# A minibinder at the surface of an endodeoxyribonuclease

The target was an endodeoxyribonuclease from Enterobacteriaceae, possibly a single domain of it.

Target sequence: MNPKITWRLIPNSKHYYVSENGDVYNDKTKQYIATKNPSNGYKKVSINGKSLYVHVLVCTLFNGAKPIGGRYTVDHIDRDKMNNKAKNLRWVTQKVNNSNRKHKGTRTQKLTLKQWLMIVGEYLKGQLSQYAITKWFLNQTGINICPQNIGKLFKGTTYSKWYTTYLTNKQRQRIQSLTIQRKP

Starting binder: MKLLSISFSFRRSDDGATLTITFTFKDGDRVFTESLDFYFFIEDEEDEEEALEPFKKIVEAFLKEYQ

This is the structural model for those sequences.
Amino acid sequence: MNPKITWRLIPNSKHYYVSENGDVYNDKTKQYIATKNPSNGYKKVSINGKSLYVHVLVCTLFNGAKPIGGRYTVDHIDRDKMNNKAKNLRWVTQKVNNSNRKHKGTRTQKLTLKQWLMIVGEYLKGQLSQYAITKWFLNQTGINICPQNIGKLFKGTTYSKWYTTYLTNKQRQRIQSLTIQRKP
Amino acid sequence: MKLLSISFSFRRSDDGATLTITFTFKDGDRVFTESLDFYFFIEDEEDEEEALEPFKKIVEAFLKEYQ
């Protein structure tokens, strides 16, 4: 057990400790416990036949218990689900967590209206290609949009209700014109 | 976090306009702002009138979301 970092006993486990860095240690066997990476991307450990999320354990024990009076979840500040250091974890409401979600590994991740308007509004200025818009958006929000999805967005194939509701015909025509002008 | 105010400004240029949406939030004792810019391409008065309905819908959507 690394003495240079803080360890805390996992409640009701007798022998299992978690570090501020997300390591799990069995003090009875003197062994680190291997973490698993299920398809949702969050690290898990098996302790006494129970499957527990590492980020929840670390956040609960080092940053305080889940707040009362709302729907709270643990958020990865740098948006890397593998980084379970206590300093990278925080309790957030469902609203903050949705706006800060990383798109990686999620087939159904959807933009908020604010995010969609940011993308469309910046593209309408006529200065950035579709690819450059994805780089700009990643820099602004930490959200990656693949080339296929950005193309569908500007065609109005995705978010079609917003495309008709929140844009003028001239804006839609300009988006199509800018797409033609920005030959790779 | 509580929304204290939302403001909208619409600024014309030669061939367009920018809608700026400014949100003012209170989180405990702290007050802070965020803003979003949205560009309209406007060549004539018909384009300007056509922008009013999307503008209204954007305002309604954000007021609904932050109530």

All structures and changes in binding described here were computed, not measured.

## The third strand and the helix

The first trial made two binder replacements, p.Leu36Pro and p.Phe62Gln. Leu36, on the third strand, had rested against target Leu117 and Met118, and helical Phe62 against target Leu113, Lys114 and Leu117. Predicted affinity fell sharply relative to the running best, the starting design. No reliable complex emerged. Proline may have disrupted the strand, while glutamine brought a polar group to a greasy patch.

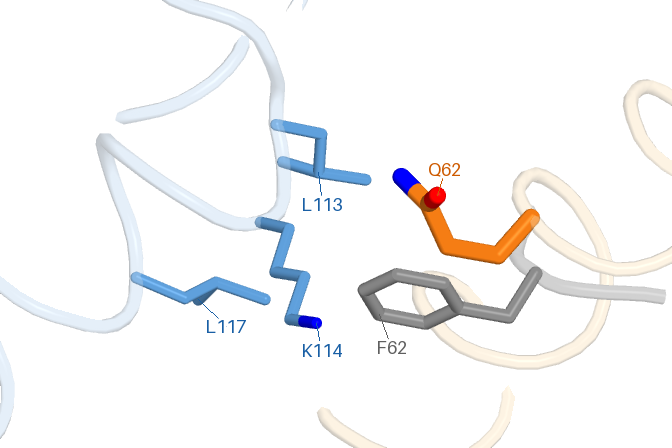
p.Phe62Gln on the earlier pose near target Leu113, Lys114 and Leu117, with the old side chain gray, the new one orange and the target blue. The close-ups each come from a single predicted structure, whose polar contacts are dashed; the text follows the consensus of the predictions, so the two can differ.

Next came p.Glu34Tyr and p.Ala61Met. Glu34 had formed a salt bridge with target Lys114, and Ala61 had touched target Tyr166. Modelled binding suffered badly. The binder could not be placed convincingly. Tyrosine lacks the charge for that bridge, and methionine may have crowded the target's ring.

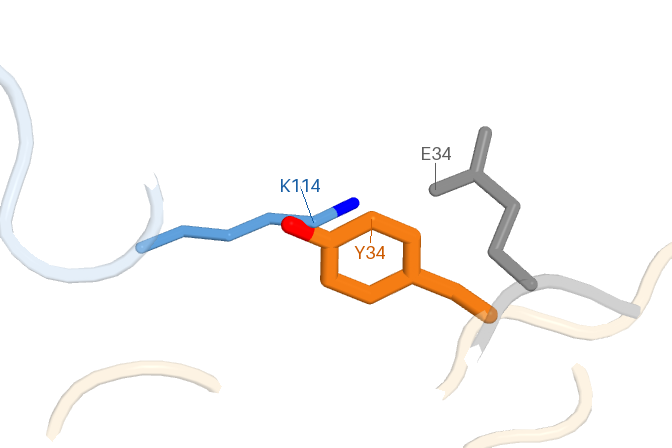
p.Glu34Tyr on the earlier pose, beside target Lys114.

The third trial paired p.Phe10Met with p.Ile58Val. Phe10 had no lasting target contact, while Ile58 lay against target Leu117 and Tyr166. Against the running best, predicted binding was weaker. Valine kept both partners, but the binder shifted, parting Leu36 from target Leu117, and Phe38 from target Val120 and Gly121. Either replacement might have altered the packing beneath the binding face.

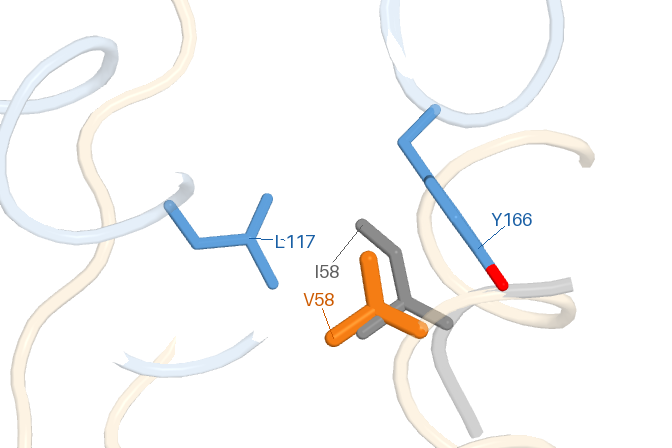
p.Ile58Val with target Leu117 and Tyr166.

Trial four combined p.Tyr39Met and p.Phe62Asp. Tyr39 had touched target Leu124 and made a backbone hydrogen bond to target Gln171, while Phe62 covered the target's Leu113 patch. In silico, affinity declined steeply relative to the running best. The binding position became uncertain. Burying aspartate's charge against leucines was probably costly, though methionine may have contributed.

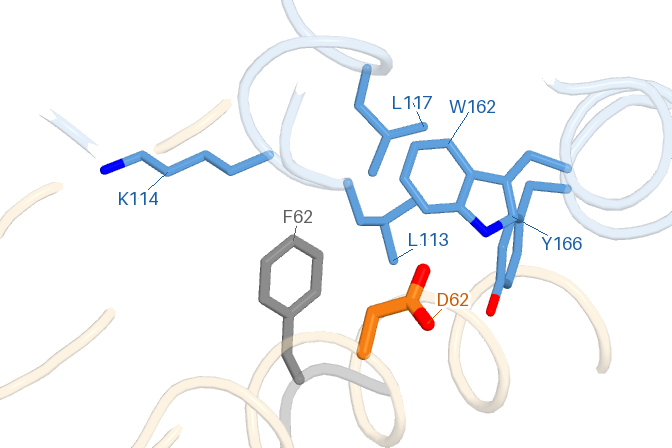
p.Phe62Asp on the earlier pose, among target Leu113, Lys114, Leu117, Trp162 and Tyr166.

## The aromatic end of the strand

Trial five brought together p.Glu34Tyr, p.Phe41Ser and p.Pro54His. Besides Glu34's bridge to target Lys114, these involved Phe41's contact with target Arg174 and Pro54's with target Tyr166 and Leu167. For this variant, expected affinity dropped far below the running best. No dependable structure of the pair was found. Losing a charge, losing a ring and adding bulk were all plausible causes.

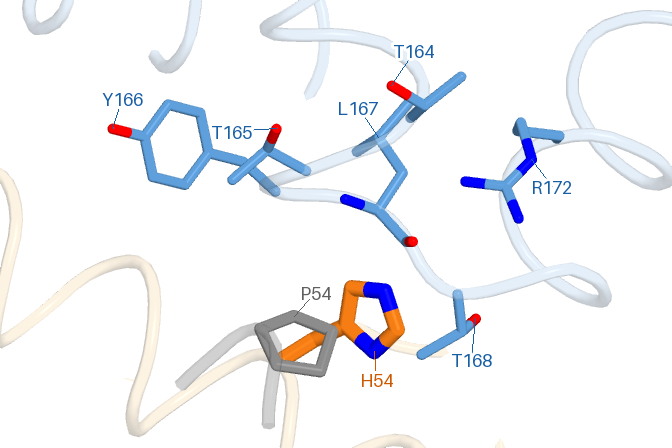
p.Pro54His on the earlier pose, near target Tyr166, Leu167 and Thr168.

The sixth trial tested p.Tyr39Ile and p.Phe41Tyr, at residues that had met target Leu124 and Gln171, and target Arg174, respectively. Predicted binding suffered. Tyr41 still lay against Arg174, but Ile39 touched target Lys125 in place of its old partners. Phe38 also left target Val120, and Phe40 left target Thr168. The vanished backbone hydrogen bond suggested that the strand sat less snugly.

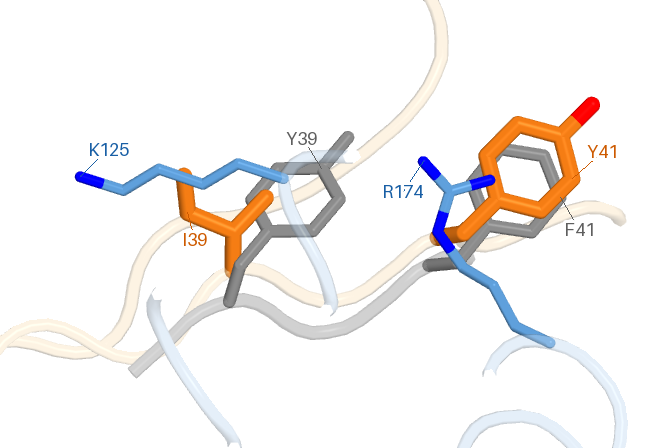
p.Tyr39Ile and p.Phe41Tyr with target Lys125 and Arg174, the old binder laid onto the new pose.

Trial seven introduced p.Phe41Gln, p.Lys57Gln and p.Tyr66Glu. Phe41 had leaned on target Arg174 and Lys57 on target Thr165 and Tyr166, while Tyr66 had no consistent partner. Computed binding was much weaker than the running best's. The model settled on no trustworthy arrangement. Aromatic rings pair well with arginine, so losing Phe41 may have mattered, though it was not tested alone.

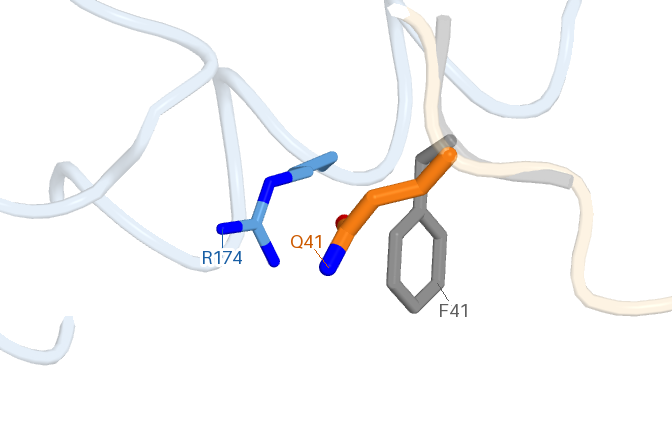
p.Phe41Gln on the earlier pose, beside target Arg174.

The eighth trial made p.Phe38Leu and p.Phe40Trp. Phe38 had pressed against target Leu117, Val120, Gly121 and Leu167, and Phe40 against target Thr168 and Gln171. In silico, affinity improved, and this variant became the running best. Trp40 kept the same partners, while Leu38 only grazed its old neighbors and target Leu124, Tyr166 and Gln171. Leucine may have fitted more comfortably, but the contacts offered no clear explanation.

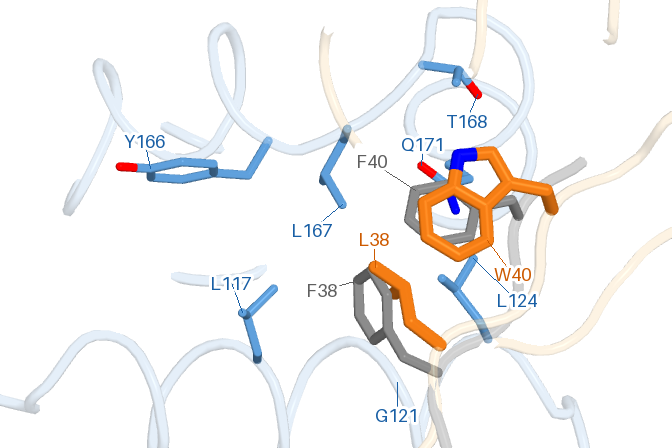
p.Phe38Leu and p.Phe40Trp among target Leu117, Gly121, Leu167, Thr168 and Gln171.

## The helix beside target Tyr166

Trial nine added p.Lys56Glu and p.Ala61Gly. Lys56 had no regular target contact, and Ala61 sat against target Tyr166. Predicted affinity fell a long way relative to the running best. Gly61 merely brushed target Leu113 and Tyr166. Binder Tyr39 and Glu65 gained contacts, but Phe23, Leu36 and Phe41 let go of target Lys114, Met118 and Lys170, respectively. Glycine removed a packing methyl group and may have loosened the helix.

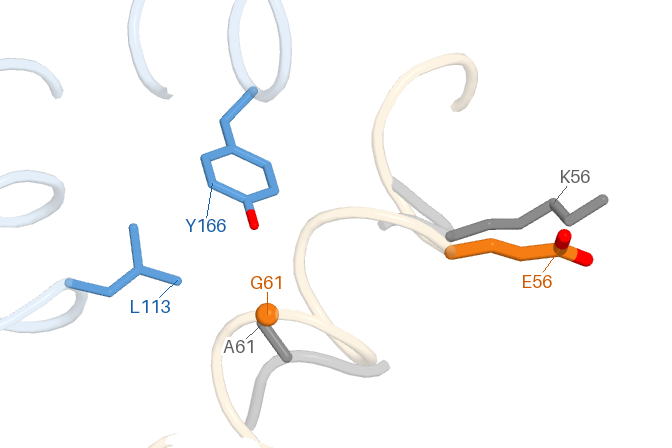
p.Ala61Gly and p.Lys56Glu, with target Leu113 and Tyr166.

The tenth trial combined p.Thr18Ser, p.Glu43Asp and p.Ala61Gly. Thr18 had no steady partner, Glu43 bridged to target Lys170, and Ala61 met target Tyr166. Modelled binding suffered severely. Asp43 kept the salt bridge, but Gly61 hardly reached the target. Despite new contacts elsewhere, Tyr39's backbone hydrogen bond disappeared, as did the packing of Phe41 and Asp47 against target Lys170. Shared with the previous trial, glycine was the likeliest cause.

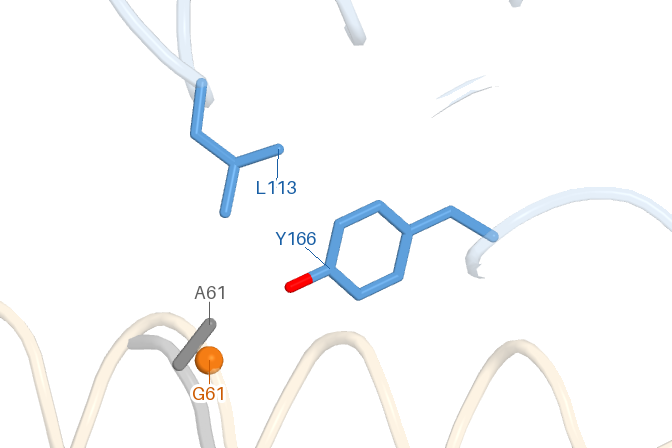
p.Ala61Gly near target Leu113 and Tyr166.

Trial eleven comprised p.Ser35Glu, p.Glu49Gln and p.Ile58Val. Only Ile58 had consistently touched the target, at Leu117 and Tyr166. Compared with the running best, predicted binding was weaker. Val58 retained those partners, and Leu38 and Tyr39 gained contacts, while Phe41 lost target Lys170. Both valine variants had lost ground, hinting that isoleucine's extra carbon filled useful space.

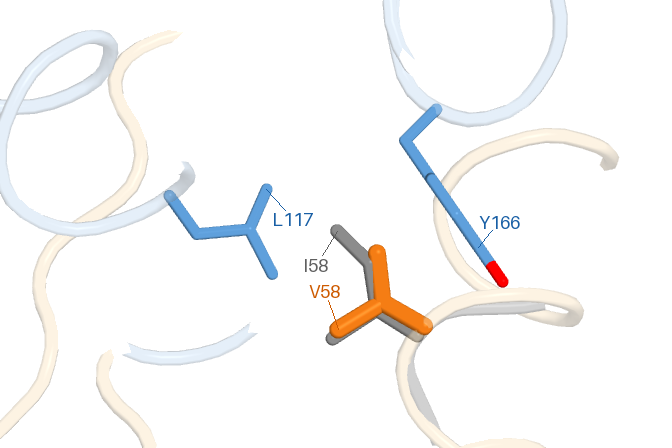
p.Ile58Val with target Leu117 and Tyr166, the old binder laid onto the new pose.

## Around target Thr168 and Gln171

The twelfth trial paired p.Trp40Phe with p.Glu43Asp. Trp40 had lain against target Thr168 and Gln171, and Glu43 had bridged to target Lys170. In silico, affinity improved, making this the running best, with Leu38 carried along. Both new residues kept the same partners, leaving the gain unexplained. Tryptophan was evidently dispensable, and the shorter aspartate may have held its bridge with less flexibility to lose.

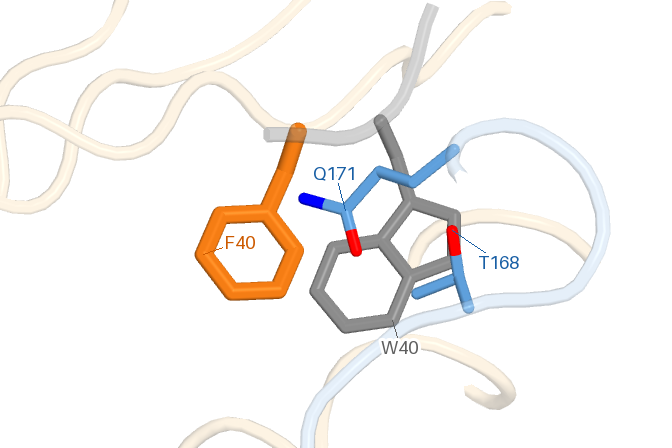
p.Trp40Phe beside target Thr168 and Gln171.

Trial thirteen tested p.Leu38Val and p.Phe40Trp. Leu38 had skimmed the surface around target Leu117, and Phe40 had met target Thr168 and Gln171. For this variant, expected affinity fell sharply. Val38 contacted Leu117. Trp40 hydrogen-bonded to Gln171 but left Thr168, and Phe41 lost Gln171. Since tryptophan had been tolerated earlier, suspicion fell on the shorter valine, or on the combination.

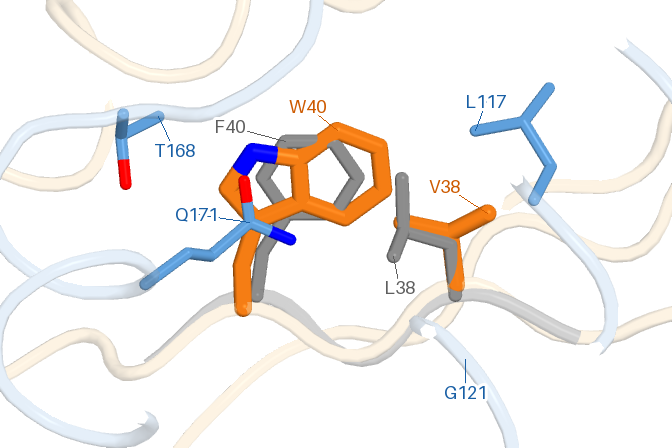
p.Leu38Val and p.Phe40Trp near target Leu117, Gly121, Thr168 and Gln171, the old binder laid onto the new pose.

The fourteenth trial made p.Arg30Tyr, p.Asp37Leu and p.Glu50Thr. Arg30 had no stable contact, and Asp37 grazed target Gly121 and Lys125. Glu50 lay against target Thr168 and hydrogen-bonded to the backbone of target Asn169. Predicted binding suffered greatly. The binder shifted, with Tyr30 meeting target Thr60 and Phe23 and Phe41 losing contacts. Leu37 just brushed Gly121. Thr50 scarcely touched Thr168 and was probably too short to keep the hydrogen bond.

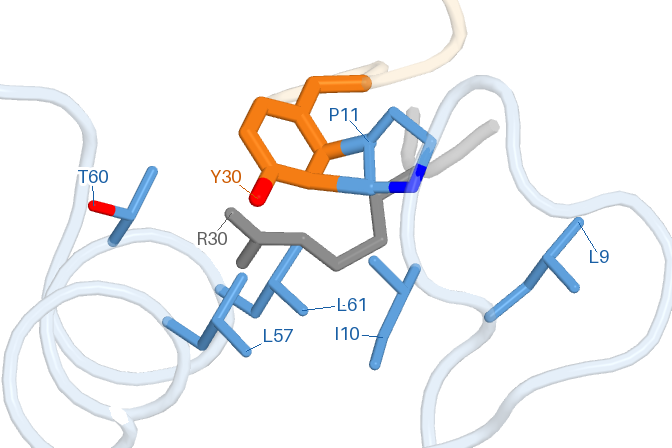
p.Arg30Tyr near target Pro11, Leu57, Thr60 and Leu61, the old binder laid onto the new pose.

## Both sides of the hydrophobic face

Trial fifteen introduced p.Pro54Thr, p.Val59Ala and p.Phe62Leu. Pro54 had touched target Tyr166 and Leu167, Val59 nothing consistently, and Phe62 target Leu113, Lys114 and Leu117. Against the running best, computed binding was stronger, and all three replacements were carried forward. Thr54 kept proline's partners, Ala59 remained uninvolved, and Leu62 held only Leu113. Leu36 lost target Lys114, and Lys57 lost target Thr165. The contacts did not account for the gain, but removing proline and adding alanine may have steadied the helix.

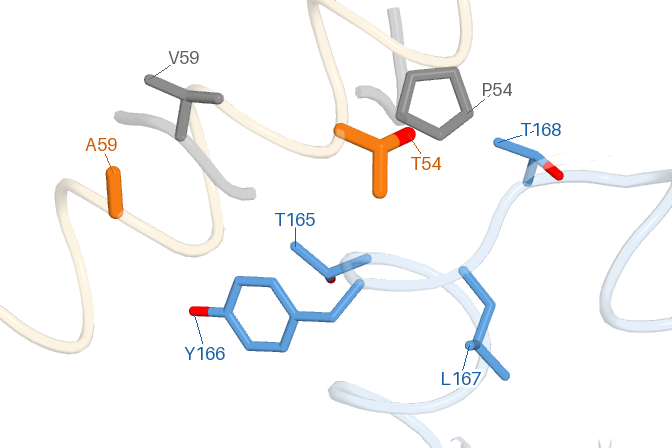
p.Pro54Thr and p.Val59Ala, with target Thr165, Tyr166, Leu167 and Thr168.

The sixteenth trial combined p.Asp27Val, p.Phe40Leu and p.Phe41Tyr. Asp27 had no lasting partner, Phe40 met target Thr168 and Gln171, and Phe41 met target Lys170, Gln171 and Arg174. In silico, affinity declined. Val27 made no steady contact, Tyr41 added a hydrogen bond to Arg174, and Leu38 gained target Leu117. Leu40 only skimmed its partners, suggesting that a ring filled this spot better, although Tyr41 had also appeared in an earlier weaker variant.

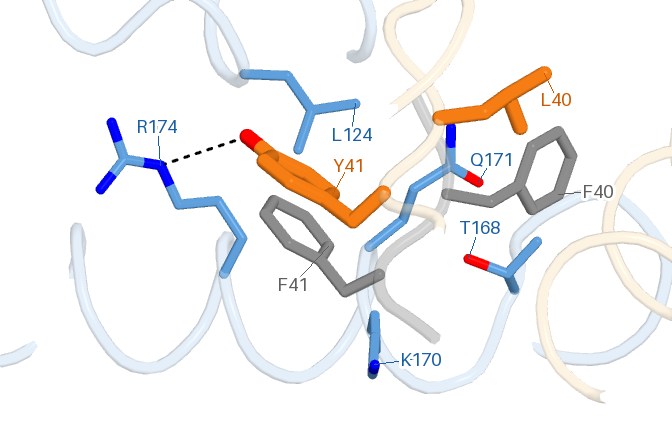
p.Phe41Tyr and p.Phe40Leu near target Thr168, Lys170, Gln171 and Arg174.

Trial seventeen paired p.Leu36Ile with p.Tyr66Leu. Leu36 had rested on target Leu117 and Met118, and Tyr66 had brushed target Lys114. Predicted affinity stayed about level, so the running best was retained. Ile36 kept both partners and added Lys114, Leu66 had no regular contact, and Leu62 gained Leu117. Isoleucine apparently supplied a similar greasy surface.

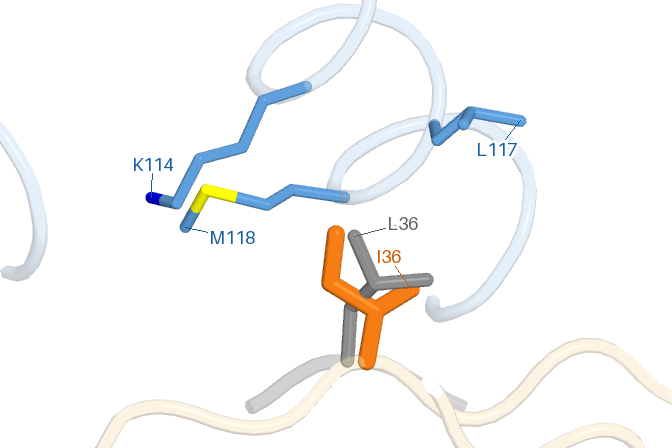
p.Leu36Ile with target Lys114, Leu117 and Met118.

## The whole interface

The best design overall came from trial fifteen and carried p.Phe38Leu, p.Glu43Asp, p.Pro54Thr, p.Val59Ala and p.Phe62Leu. It was predicted to bind far better than the start, with a confidently modelled interface.

Final binder: MKLLSISFSFRRSDDGATLTITFTFKDGDRVFTESLDLYFFIDDEEDEEEALETFKKIAEALLKEYQ

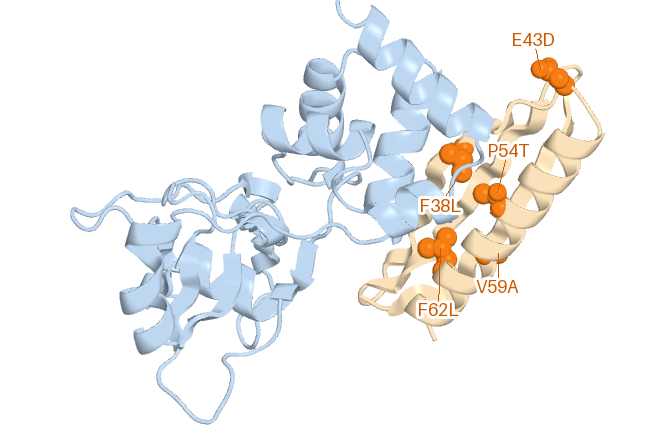
The final complex, with the target pale blue, the binder pale orange and side chains differing from the start as orange spheres.

Because replacements always came in groups, each position's preference remained an inference. The predictions favored a hydrophobic face over target Leu113, Leu117, Met118 and Tyr166: leucine or isoleucine at binder position 36, leucine at 38 and 62, isoleucine at 58 and alanine at 61. Threonine suited position 54. Along the strand, they favored Tyr39, with its backbone bond to target Gln171, and phenylalanines at 40 and 41 against target Thr168, Lys170, Gln171 and Arg174. Acids completed the rim, with binder Glu34 facing target Lys114, Asp43 and Asp47 facing target Lys170, and Glu50 reaching the backbone of target Asn169.

The predictions argued against proline in the strand, polar residues at 41 or 62, glycine or methionine at 61, valine at 38 or 58, and giving up the glutamates at 34 or 50. Extra contacts alone were a poor guide, since several variants gained them while losing predicted affinity.